# Reading a minibinder interface on an IclR-ED domain

Just short of the target's C-terminus, an arginine projects from a helix, offering a partner both a positive charge and a long hydrocarbon stem. It marks one edge of a site that continues across hydrophobic side chains to an exposed β-strand. The target is an IclR-ED domain-containing protein from Deinococcus metallilatus, and the binder is an 81-residue minibinder.

Target sequence: MPLHFGATGQCILAFSAPDVVDRALAPPLGRATEFTDTDPNSIRARLQQIRERKYHVAIRDYADHAFAVGAPIQSRAGDLVGAISISGPLARFDDQREKRYVALVTAAAARVSQRL

Starting binder sequence: MSKKKKKYVKENEFDISSLKDPEAKRIYRLLEEEVVKILDDIEVGEHVHLAFPPEKNDGKTFGEVRYRNVPDDEAKEELLQ

Folding the sequences together gives this model.
Amino acid sequence: MPLHFGATGQCILAFSAPDVVDRALAPPLGRATEFTDTDPNSIRARLQQIRERKYHVAIRDYADHAFAVGAPIQSRAGDLVGAISISGPLARFDDQREKRYVALVTAAAARVSQRL
Amino acid sequence: MSKKKKKYVKENEFDISSLKDPEAKRIYRLLEEEVVKILDDIEVGEHVHLAFPPEKNDGKTFGEVRYRNVPDDEAKEELLQ
Repeated sequence: MPLHFGATGQCILAFSAPDVVDRALAPPLGRATEFTDTDPNSIRARLQQIRERKYHVAIRDYADHAFAVGAPIQSRAGDLVGAISISGPLARFDDQREKRYVALVTAAAARVSQRL
Repeated sequence: MSKKKKKYVKENEFDISSLKDPEAKRIYRLLEEEVVKILDDIEVGEHVHLAFPPEKNDGKTFGEVRYRNVPDDEAKEELLQ
């Protein structure tokens, strides 16, 4: 699974060491769809947003008619453990469901973090 | 929210049961507890994913486990294959 698109991969990448980020964003960057971002500078800006808010919402970047909502999982020491996400068909995805799914994944990540 | 048993299917090649590190196994079990909770609150046709940094990472890929809800009858049929 490529790290530079989707909610799950970018959550992993955002909390990876800088050398891991540099390798993941080194050309060539594959496209899964016409909506996949392959600009390293744009992706780095997005990774910074993920670091700050602790979640990501990906629309159509891994599959044409799909959404994903993910959150990184860190230990209490700040070590990256993994990521958890929800994905599905875009057709019925809306602002209310986005907010709900963000709450679900971020709450799950926080509960696991407290037990690590 | 009431505790209801839900059936789910793992849809991936990553075999978490082969993990040798007891802490990694503990972390995985904690994560699956959260997967079950999320599956209760999402729609049919949606998936939950767990992803882990690979032990050896070329910096371009990661491994993941995918889960979806299944009806009891559908889950039984899959187990019989």

All structures and binding effects described here are inferred by computation, not observed in experiments.

That arginine is the target's Arg115. The binder's first helix runs past it, with binder Glu33 and Glu34 forming salt bridges to target Arg115 and Arg111, respectively. The binder's second strand pairs with the target's strand through backbone hydrogen bonds to Ala83, Ser85 and Ser87.

Every mutation below is in the binder. Each variant is built from and compared with the reference, the best design so far, which is initially the starting sequence.

## p.Ile42Ala

With p.Ile42Ala, predicted binding to the target is preserved. The binder's loop residue Ile42 rests against target Ile86 and Tyr101, which alanine only grazes. A large hydrophobic side chain therefore seems dispensable here, though trimming it brings no advantage, and isoleucine stays.

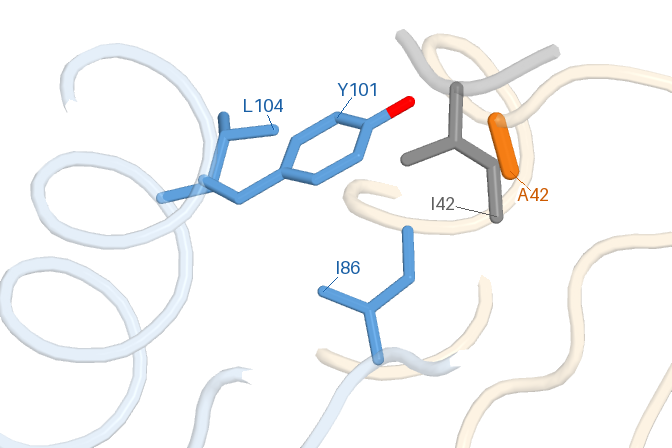
Close-up of p.Ile42Ala, with the old side chain in gray, the new one in orange, and target Ile86, Tyr101 and Leu104 in blue. Only one of the repeated predictions is pictured each time, with dashes for its possible hydrogen bonds; the text counts only contacts that most of the models share.

## p.Gly45Asp

Against the reference, the computed outcome for p.Gly45Asp is a gain. Glycine, lacking a side chain, only skims target Gly88 and Pro89. Aspartate leans on Pro89 and forms a salt bridge with target Arg92. This new charge pair probably accounts for the gain, which comes even though binder Gly59 and Lys60 lose hydrogen bonds to the target's backbone. The variant becomes the reference.

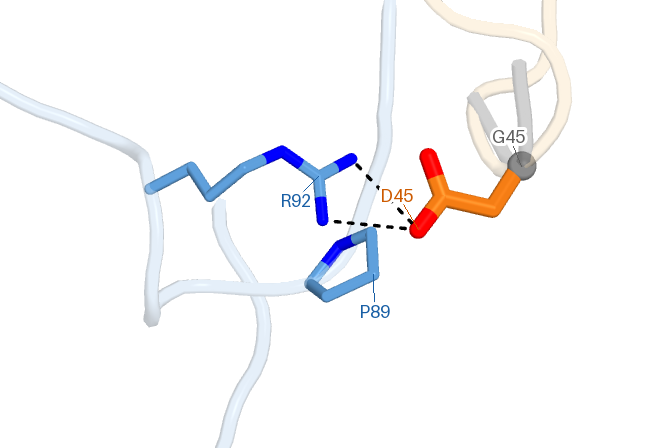
The p.Gly45Asp site with target Pro89 and Arg92.

## p.Phe52Glu

Applied to this binder, p.Phe52Glu is predicted to be neutral. Phe52, on the second strand, makes only glancing contact with target Val81 and Gly82, and glutamate does likewise while also brushing Ile12. Such marginal contact may explain why a drastic change in chemistry matters so little. The reference stands.

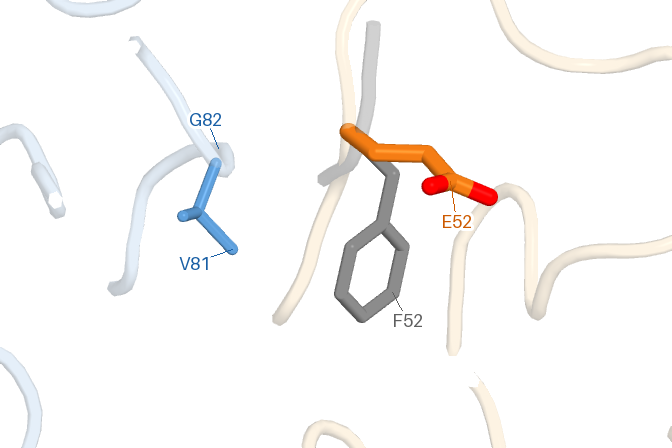
Target Val81 and Gly82 beside p.Phe52Glu.

## p.Pro53His

For modelled binding, p.Pro53His is inconsequential. Both residues lie against target Leu80 and Val81. Histidine has the backbone NH that proline lacks, and it gains a backbone hydrogen bond with Val81. Meanwhile binder Ile27 and Leu50 lose hydrophobic contacts, perhaps cancelling any benefit. Proline stays.

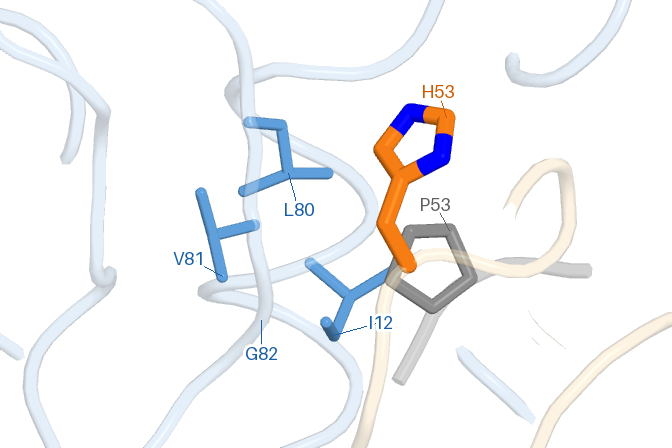
Close-up of p.Pro53His with target Ile12, Leu80, Val81 and Gly82.

## p.Leu50Val

The expected outcome of p.Leu50Val is no real change in binding. Valine is shorter than leucine but still meets target Ile84 from the binder's second strand. Either aliphatic side chain appears adequate, and leucine is retained.

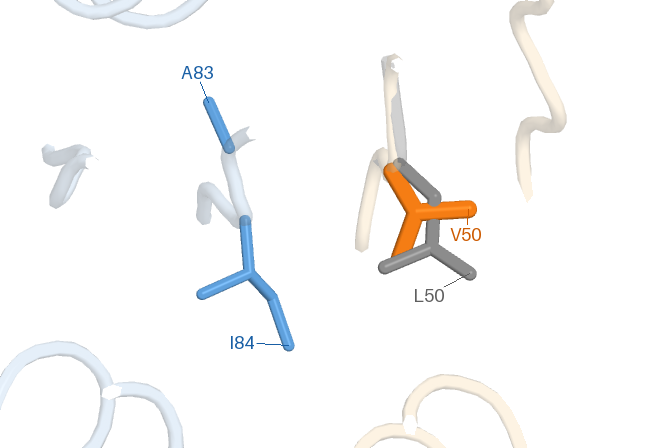
The p.Leu50Val site with target Ala83 and Ile84.

## p.Leu50Lys and p.Glu64Asp

In the mutant carrying p.Leu50Lys and p.Glu64Asp, predicted binding is greatly diminished. The binder adopts a different pose. Lys50 has no lasting target contact, while position 64, on the third strand, leaves target Met1 and makes a backbone hydrogen bond with target Ser87, normally the partner of binder His47.

Placing a charge against the target's hydrophobic Ile84 is a plausible cause, but the two mutations are not separated. Neither is kept.

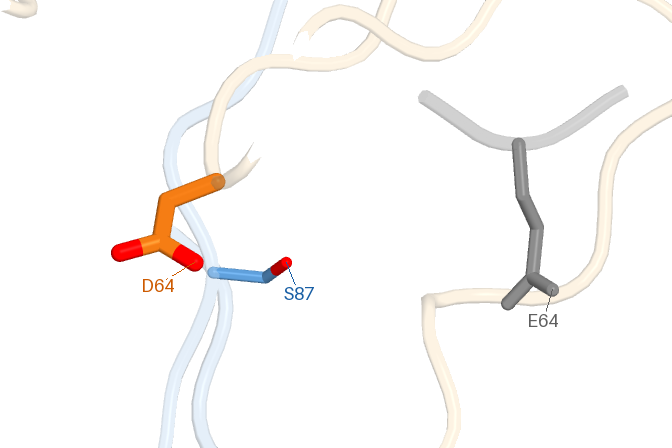
Close-up of p.Glu64Asp with target Ser87, the old binder laid onto the new pose.

## p.Lys56Tyr

Compared with the reference, p.Lys56Tyr is predicted to be a wash. The loop lysine lies against target Val81, whereas tyrosine only grazes target Leu80. The Val81 contact seems expendable, and the ring finds no substantial replacement. Lysine stays.

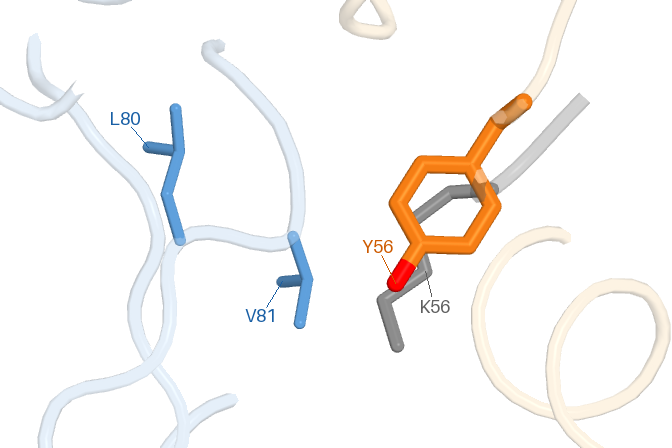
Target Leu80 and Val81 beside p.Lys56Tyr.

## p.Phe52Leu

In this binder, p.Phe52Leu is expected to be neutral for binding. Like glutamate before it, leucine just brushes target Ile12, Val81 and Gly82. Aromatic, acidic and aliphatic residues all fare alike, suggesting that this side chain contributes little to the interface. The reference is unchanged.

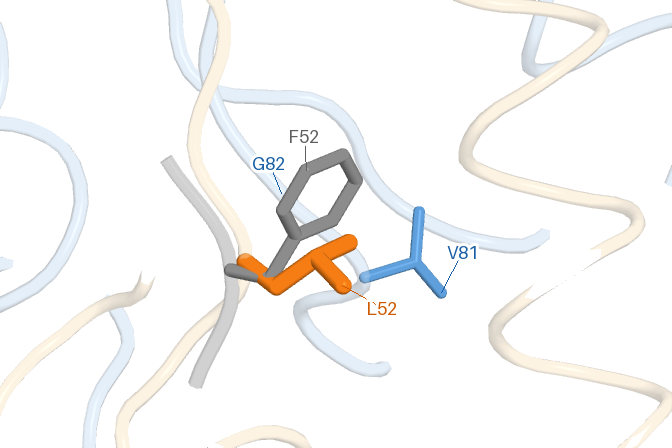
Close-up of p.Phe52Leu with target Val81 and Gly82.

## p.Leu30Phe and p.Lys37Phe

For predicted binding, p.Leu30Phe with p.Lys37Phe makes little difference. Both sit on the first helix. Leu30 rests on target Arg115, and phenylalanine extends that contact to Val112 and Leu116. Phe37 removes a positive charge near target Arg111 but finds no stable partner.

Both changes look sensible, yet together they bring no benefit, possibly because binder Ile38 and Ala51 lose contacts. The pair is set aside.

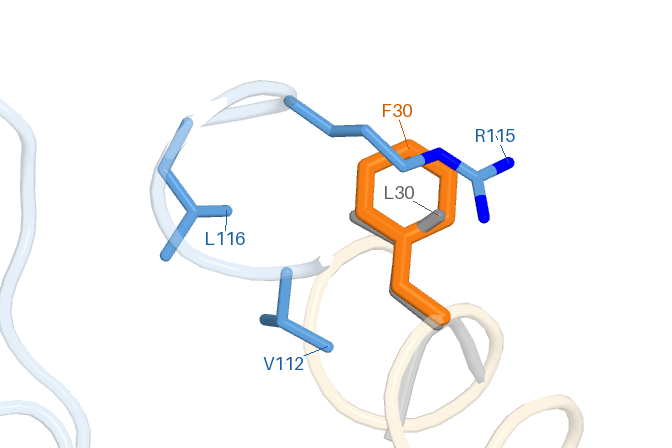
The p.Leu30Phe site with target Val112, Arg115 and Leu116.

## p.His47Lys and p.Pro53Gln

The computed result of p.His47Lys with p.Pro53Gln is essentially unchanged binding. Lys47 keeps the backbone hydrogen bond to target Ser87, an interaction that needs no particular side chain. Gln53 gains a backbone hydrogen bond with target Val81 but gives up proline's packing against Leu80 and Val81, apparently an even trade. Neither is adopted.

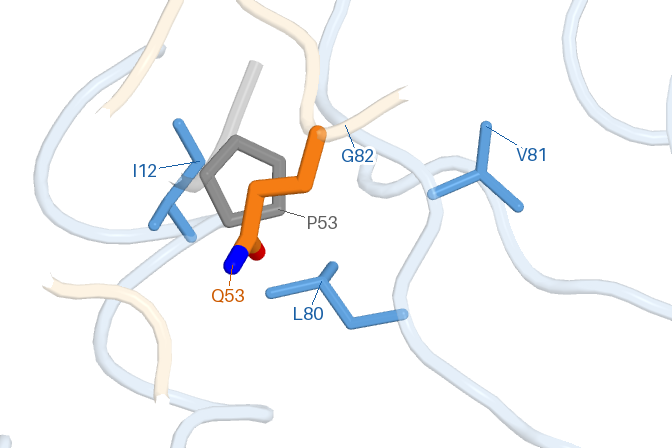
Close-up of p.Pro53Gln with target Ile12, Leu80, Val81 and Gly82.

## p.Asp41Glu and p.Val48His

With p.Asp41Glu and p.Val48His, modelled binding is sharply diminished. At the end of the first helix, Glu41 keeps aspartate's contacts with target Arg100 and Leu104 and adds a salt bridge to Arg100. His48 still meets target Ile84 and adds a hydrogen bond to the backbone of target Ser85.

These additions hardly explain a loss. However, binder Ile38 parts from target Ile84 and Val105, so the bulkier, more polar histidine may be disturbing the hydrophobic core of the interface. Glu41 cannot be ruled out, and both are dropped.

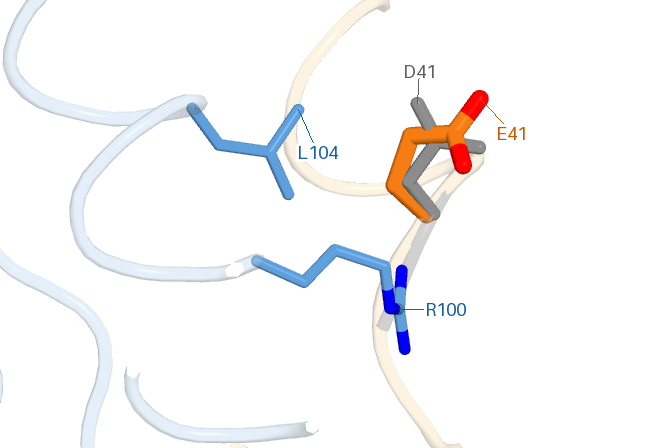
Target Arg100 and Leu104 beside p.Asp41Glu.

## p.Glu23Asp and p.Pro53Ala

Relative to the reference, p.Glu23Asp with p.Pro53Ala comes out even in predicted binding. Neither acid at helix position 23 holds a consistent target contact. Ala53 still touches target Leu80 and gains the backbone hydrogen bond with Val81, which again brings no net benefit. The reference stands.

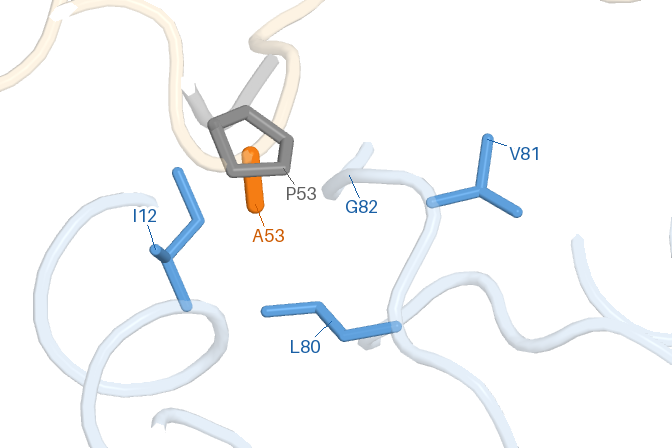
The p.Pro53Ala site with target Ile12, Leu80, Val81 and Gly82.

## p.Leu30Val and p.Lys37Met

Applied together, p.Leu30Val and p.Lys37Met are predicted to be neutral. Val30 keeps the contact with target Arg115 and adds Val112, while the uncharged Met37 only skims target Arg111. Position 30 seems to accept hydrophobic residues of various sizes, and removing the charge at position 37 again shows no payoff. Neither is carried forward.

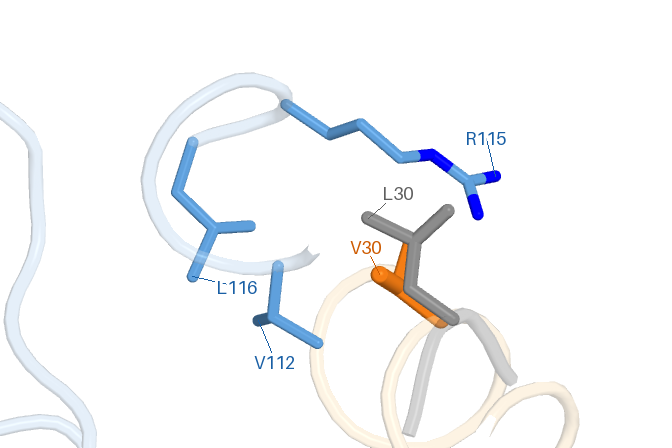
Close-up of p.Leu30Val with target Val112, Arg115 and Leu116.

## p.Ile38Val and p.Phe62Ala

For computed binding, p.Ile38Val with p.Phe62Ala is of little consequence. From the first helix, Ile38 reaches target Ile84, Ile86, Leu104 and Val105, whereas valine retains only Ile86. Ala62 gives up the loop phenylalanine's packing against target Leu3 and Ile12 and makes a backbone hydrogen bond with target Met1. The contacts do not explain why so much lost packing costs so little. The reference is kept.

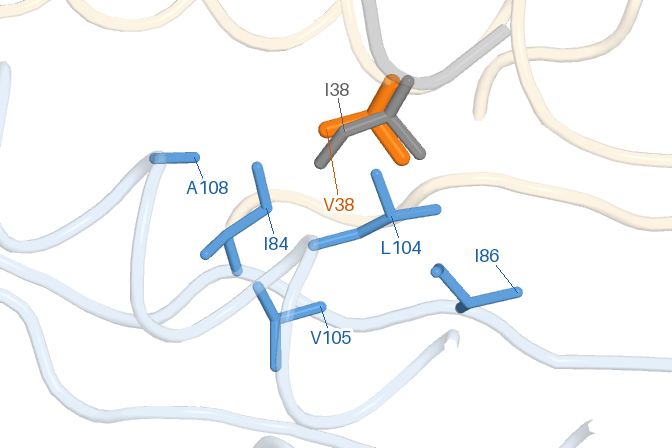
The p.Ile38Val site with target Ile84, Ile86, Leu104, Val105 and Ala108.

## p.Ile27Phe and p.Glu34Tyr

The predicted outcome of p.Ile27Phe with p.Glu34Tyr is a loss of binding. On the first helix, Ile27 touches target Val81 and Leu116, and phenylalanine adds Ile73 and Val112. Tyr34 keeps glutamate's packing against target Ala108 and Arg111, reaches Val112 and hydrogen-bonds to Arg115, but forfeits the salt bridge to Arg111.

The missing charge pair may outweigh the added contacts, or the rings may crowd the helix against the target. Both mutations are discarded.

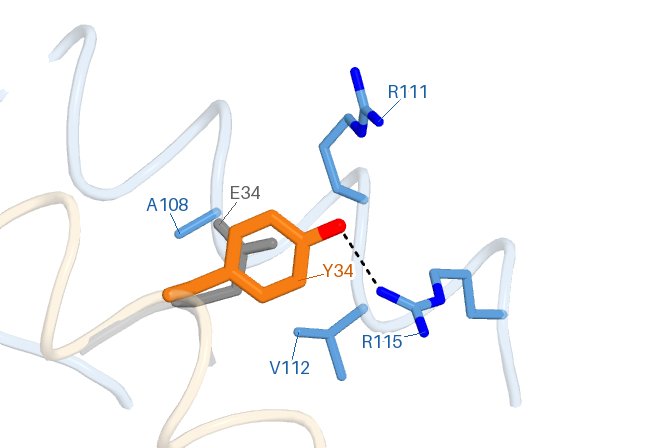
Close-up of p.Glu34Tyr with target Ala108, Arg111, Val112 and Arg115.

## p.Glu43Trp

In the p.Glu43Trp mutant, binding is expected to be preserved. The loop glutamate forms a salt bridge with target Arg97, whereas tryptophan lies against both Arg92 and Arg97. Aromatic rings associate well with arginine, so this packing may compensate for the lost charge pair. Glutamate stays.

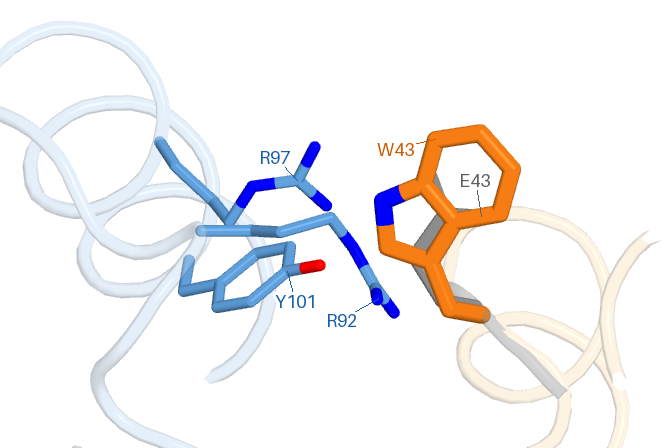
Target Arg92, Arg97 and Tyr101 beside p.Glu43Trp.

## p.Arg26Lys and p.Ile27Val

Set against the reference, p.Arg26Lys with p.Ile27Val is a predicted gain. Lys26 keeps arginine's hydrogen bond to the backbone of target Arg115 and also settles against Leu116. Val27, though smaller than isoleucine, adds target Ile73 and Val112 to its contacts with Val81 and Leu116.

The smaller pair may let this part of the helix seat more snugly, even as binder Ile38 loses some packing. Phe27 reaches the same residues in a less favorable variant, so reach alone guarantees nothing. Neither mutation can be credited individually, and both enter the new reference.

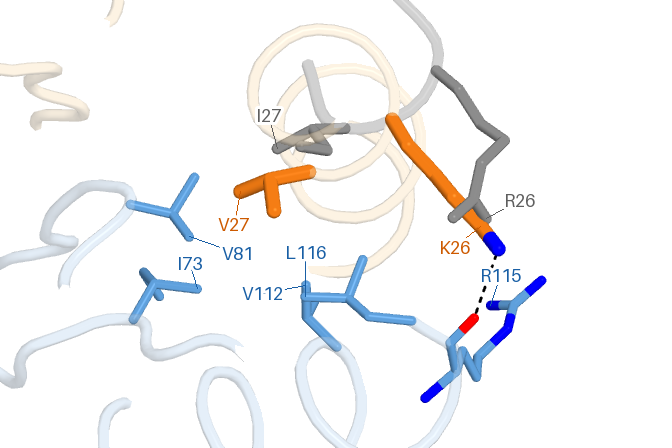
Close-up of p.Arg26Lys and p.Ile27Val with target Ile73, Val81, Val112, Arg115 and Leu116.

## p.Lys56Glu and p.Glu64Pro

Applied to this reference, p.Lys56Glu and p.Glu64Pro are predicted to be detrimental. Glu56 loses lysine's contact with target Val81, while Pro64 still touches target Met1. Because Tyr56 gives up the same contact without penalty, that loss is a weak explanation. The charge reversal may matter, or proline may distort the binder's third strand. Neither is kept.

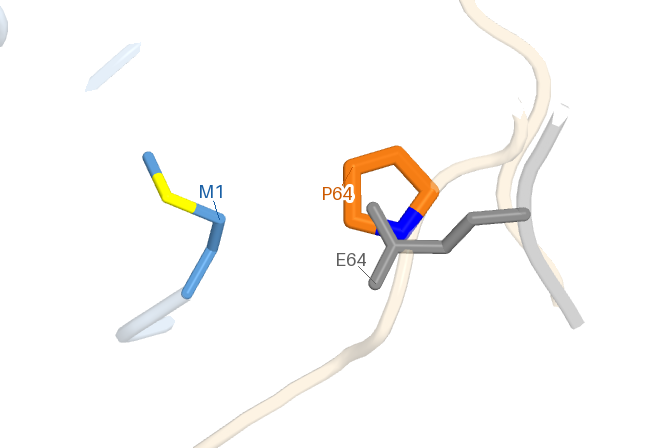
The p.Glu64Pro site with target Met1.

## p.His49Val and p.Pro53Ile

For modelled binding, p.His49Val with p.Pro53Ile is harmful. Val49 keeps the backbone pairing with target Ser85 and still touches target Thr8, but loses histidine's hydrogen bond to Thr8. Ile53 sits more firmly on target Leu80 and Val81 than proline does and gains the backbone hydrogen bond with Val81. Elsewhere, binder Lys26 loses its hydrogen bond to target Arg115.

Other replacements at position 53 are tolerated in an earlier reference, which points toward Val49 without isolating it. The reference stands.

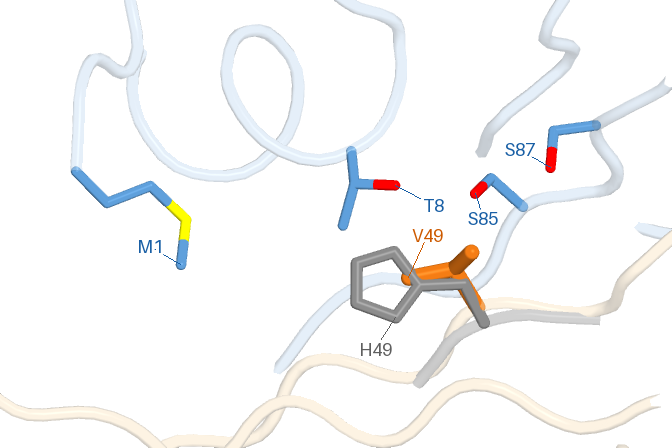
Close-up of p.His49Val with target Met1, Thr8, Ser85 and Ser87.

## The resulting design

The best design overall carries p.Arg26Lys, p.Ile27Val and p.Gly45Asp. It is predicted to bind better than the starting binder, and its interface is modelled with confidence.

Final binder sequence: MSKKKKKYVKENEFDISSLKDPEAKKVYRLLEEEVVKILDDIEVDEHVHLAFPPEKNDGKTFGEVRYRNVPDDEAKEELLQ

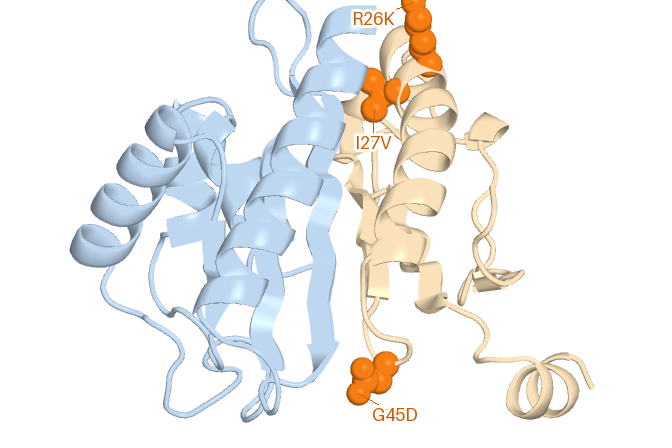
The whole final complex, with the target in pale blue, the binder in pale orange and the side chains that differ from the start as orange spheres.

## What this target wants from a binder

The predictions favor a binder strand that pairs with the target's exposed strand, here through the backbones of binder positions 47, 49 and 51. Aliphatic side chains at binder positions 48 and 50 suit the target's Ile84, and histidine at 49 supplies a hydrogen bond to target Thr8.

Along the binder's helix, the predictions favor Lys26 together with a compact Val27, facing the patch formed by target Ile73, Val81, Val112 and Leu116. Hydrophobic residues at binder positions 30, 31 and 38 continue the packing, with latitude in size at 30 and 38.

The target's arginines invite acidic partners. Binder Asp45, opposite Arg92, is the one individually supported predicted gain. Binder Glu33 and Glu34 pair with Arg115 and Arg111, while the acid at 43, opposite Arg97, can give way to tryptophan. Changes at binder positions 37, 42 and 52 show little effect.

Above all, the predictions discourage charged or bulky polar residues against target Ile84. They also argue against aromatic rings at binder positions 27 and 34 together, Glu56 with Pro64, and Val49 with Ile53. Each of these cautions comes from a double mutant, so the blame assigned to any single residue remains an inference.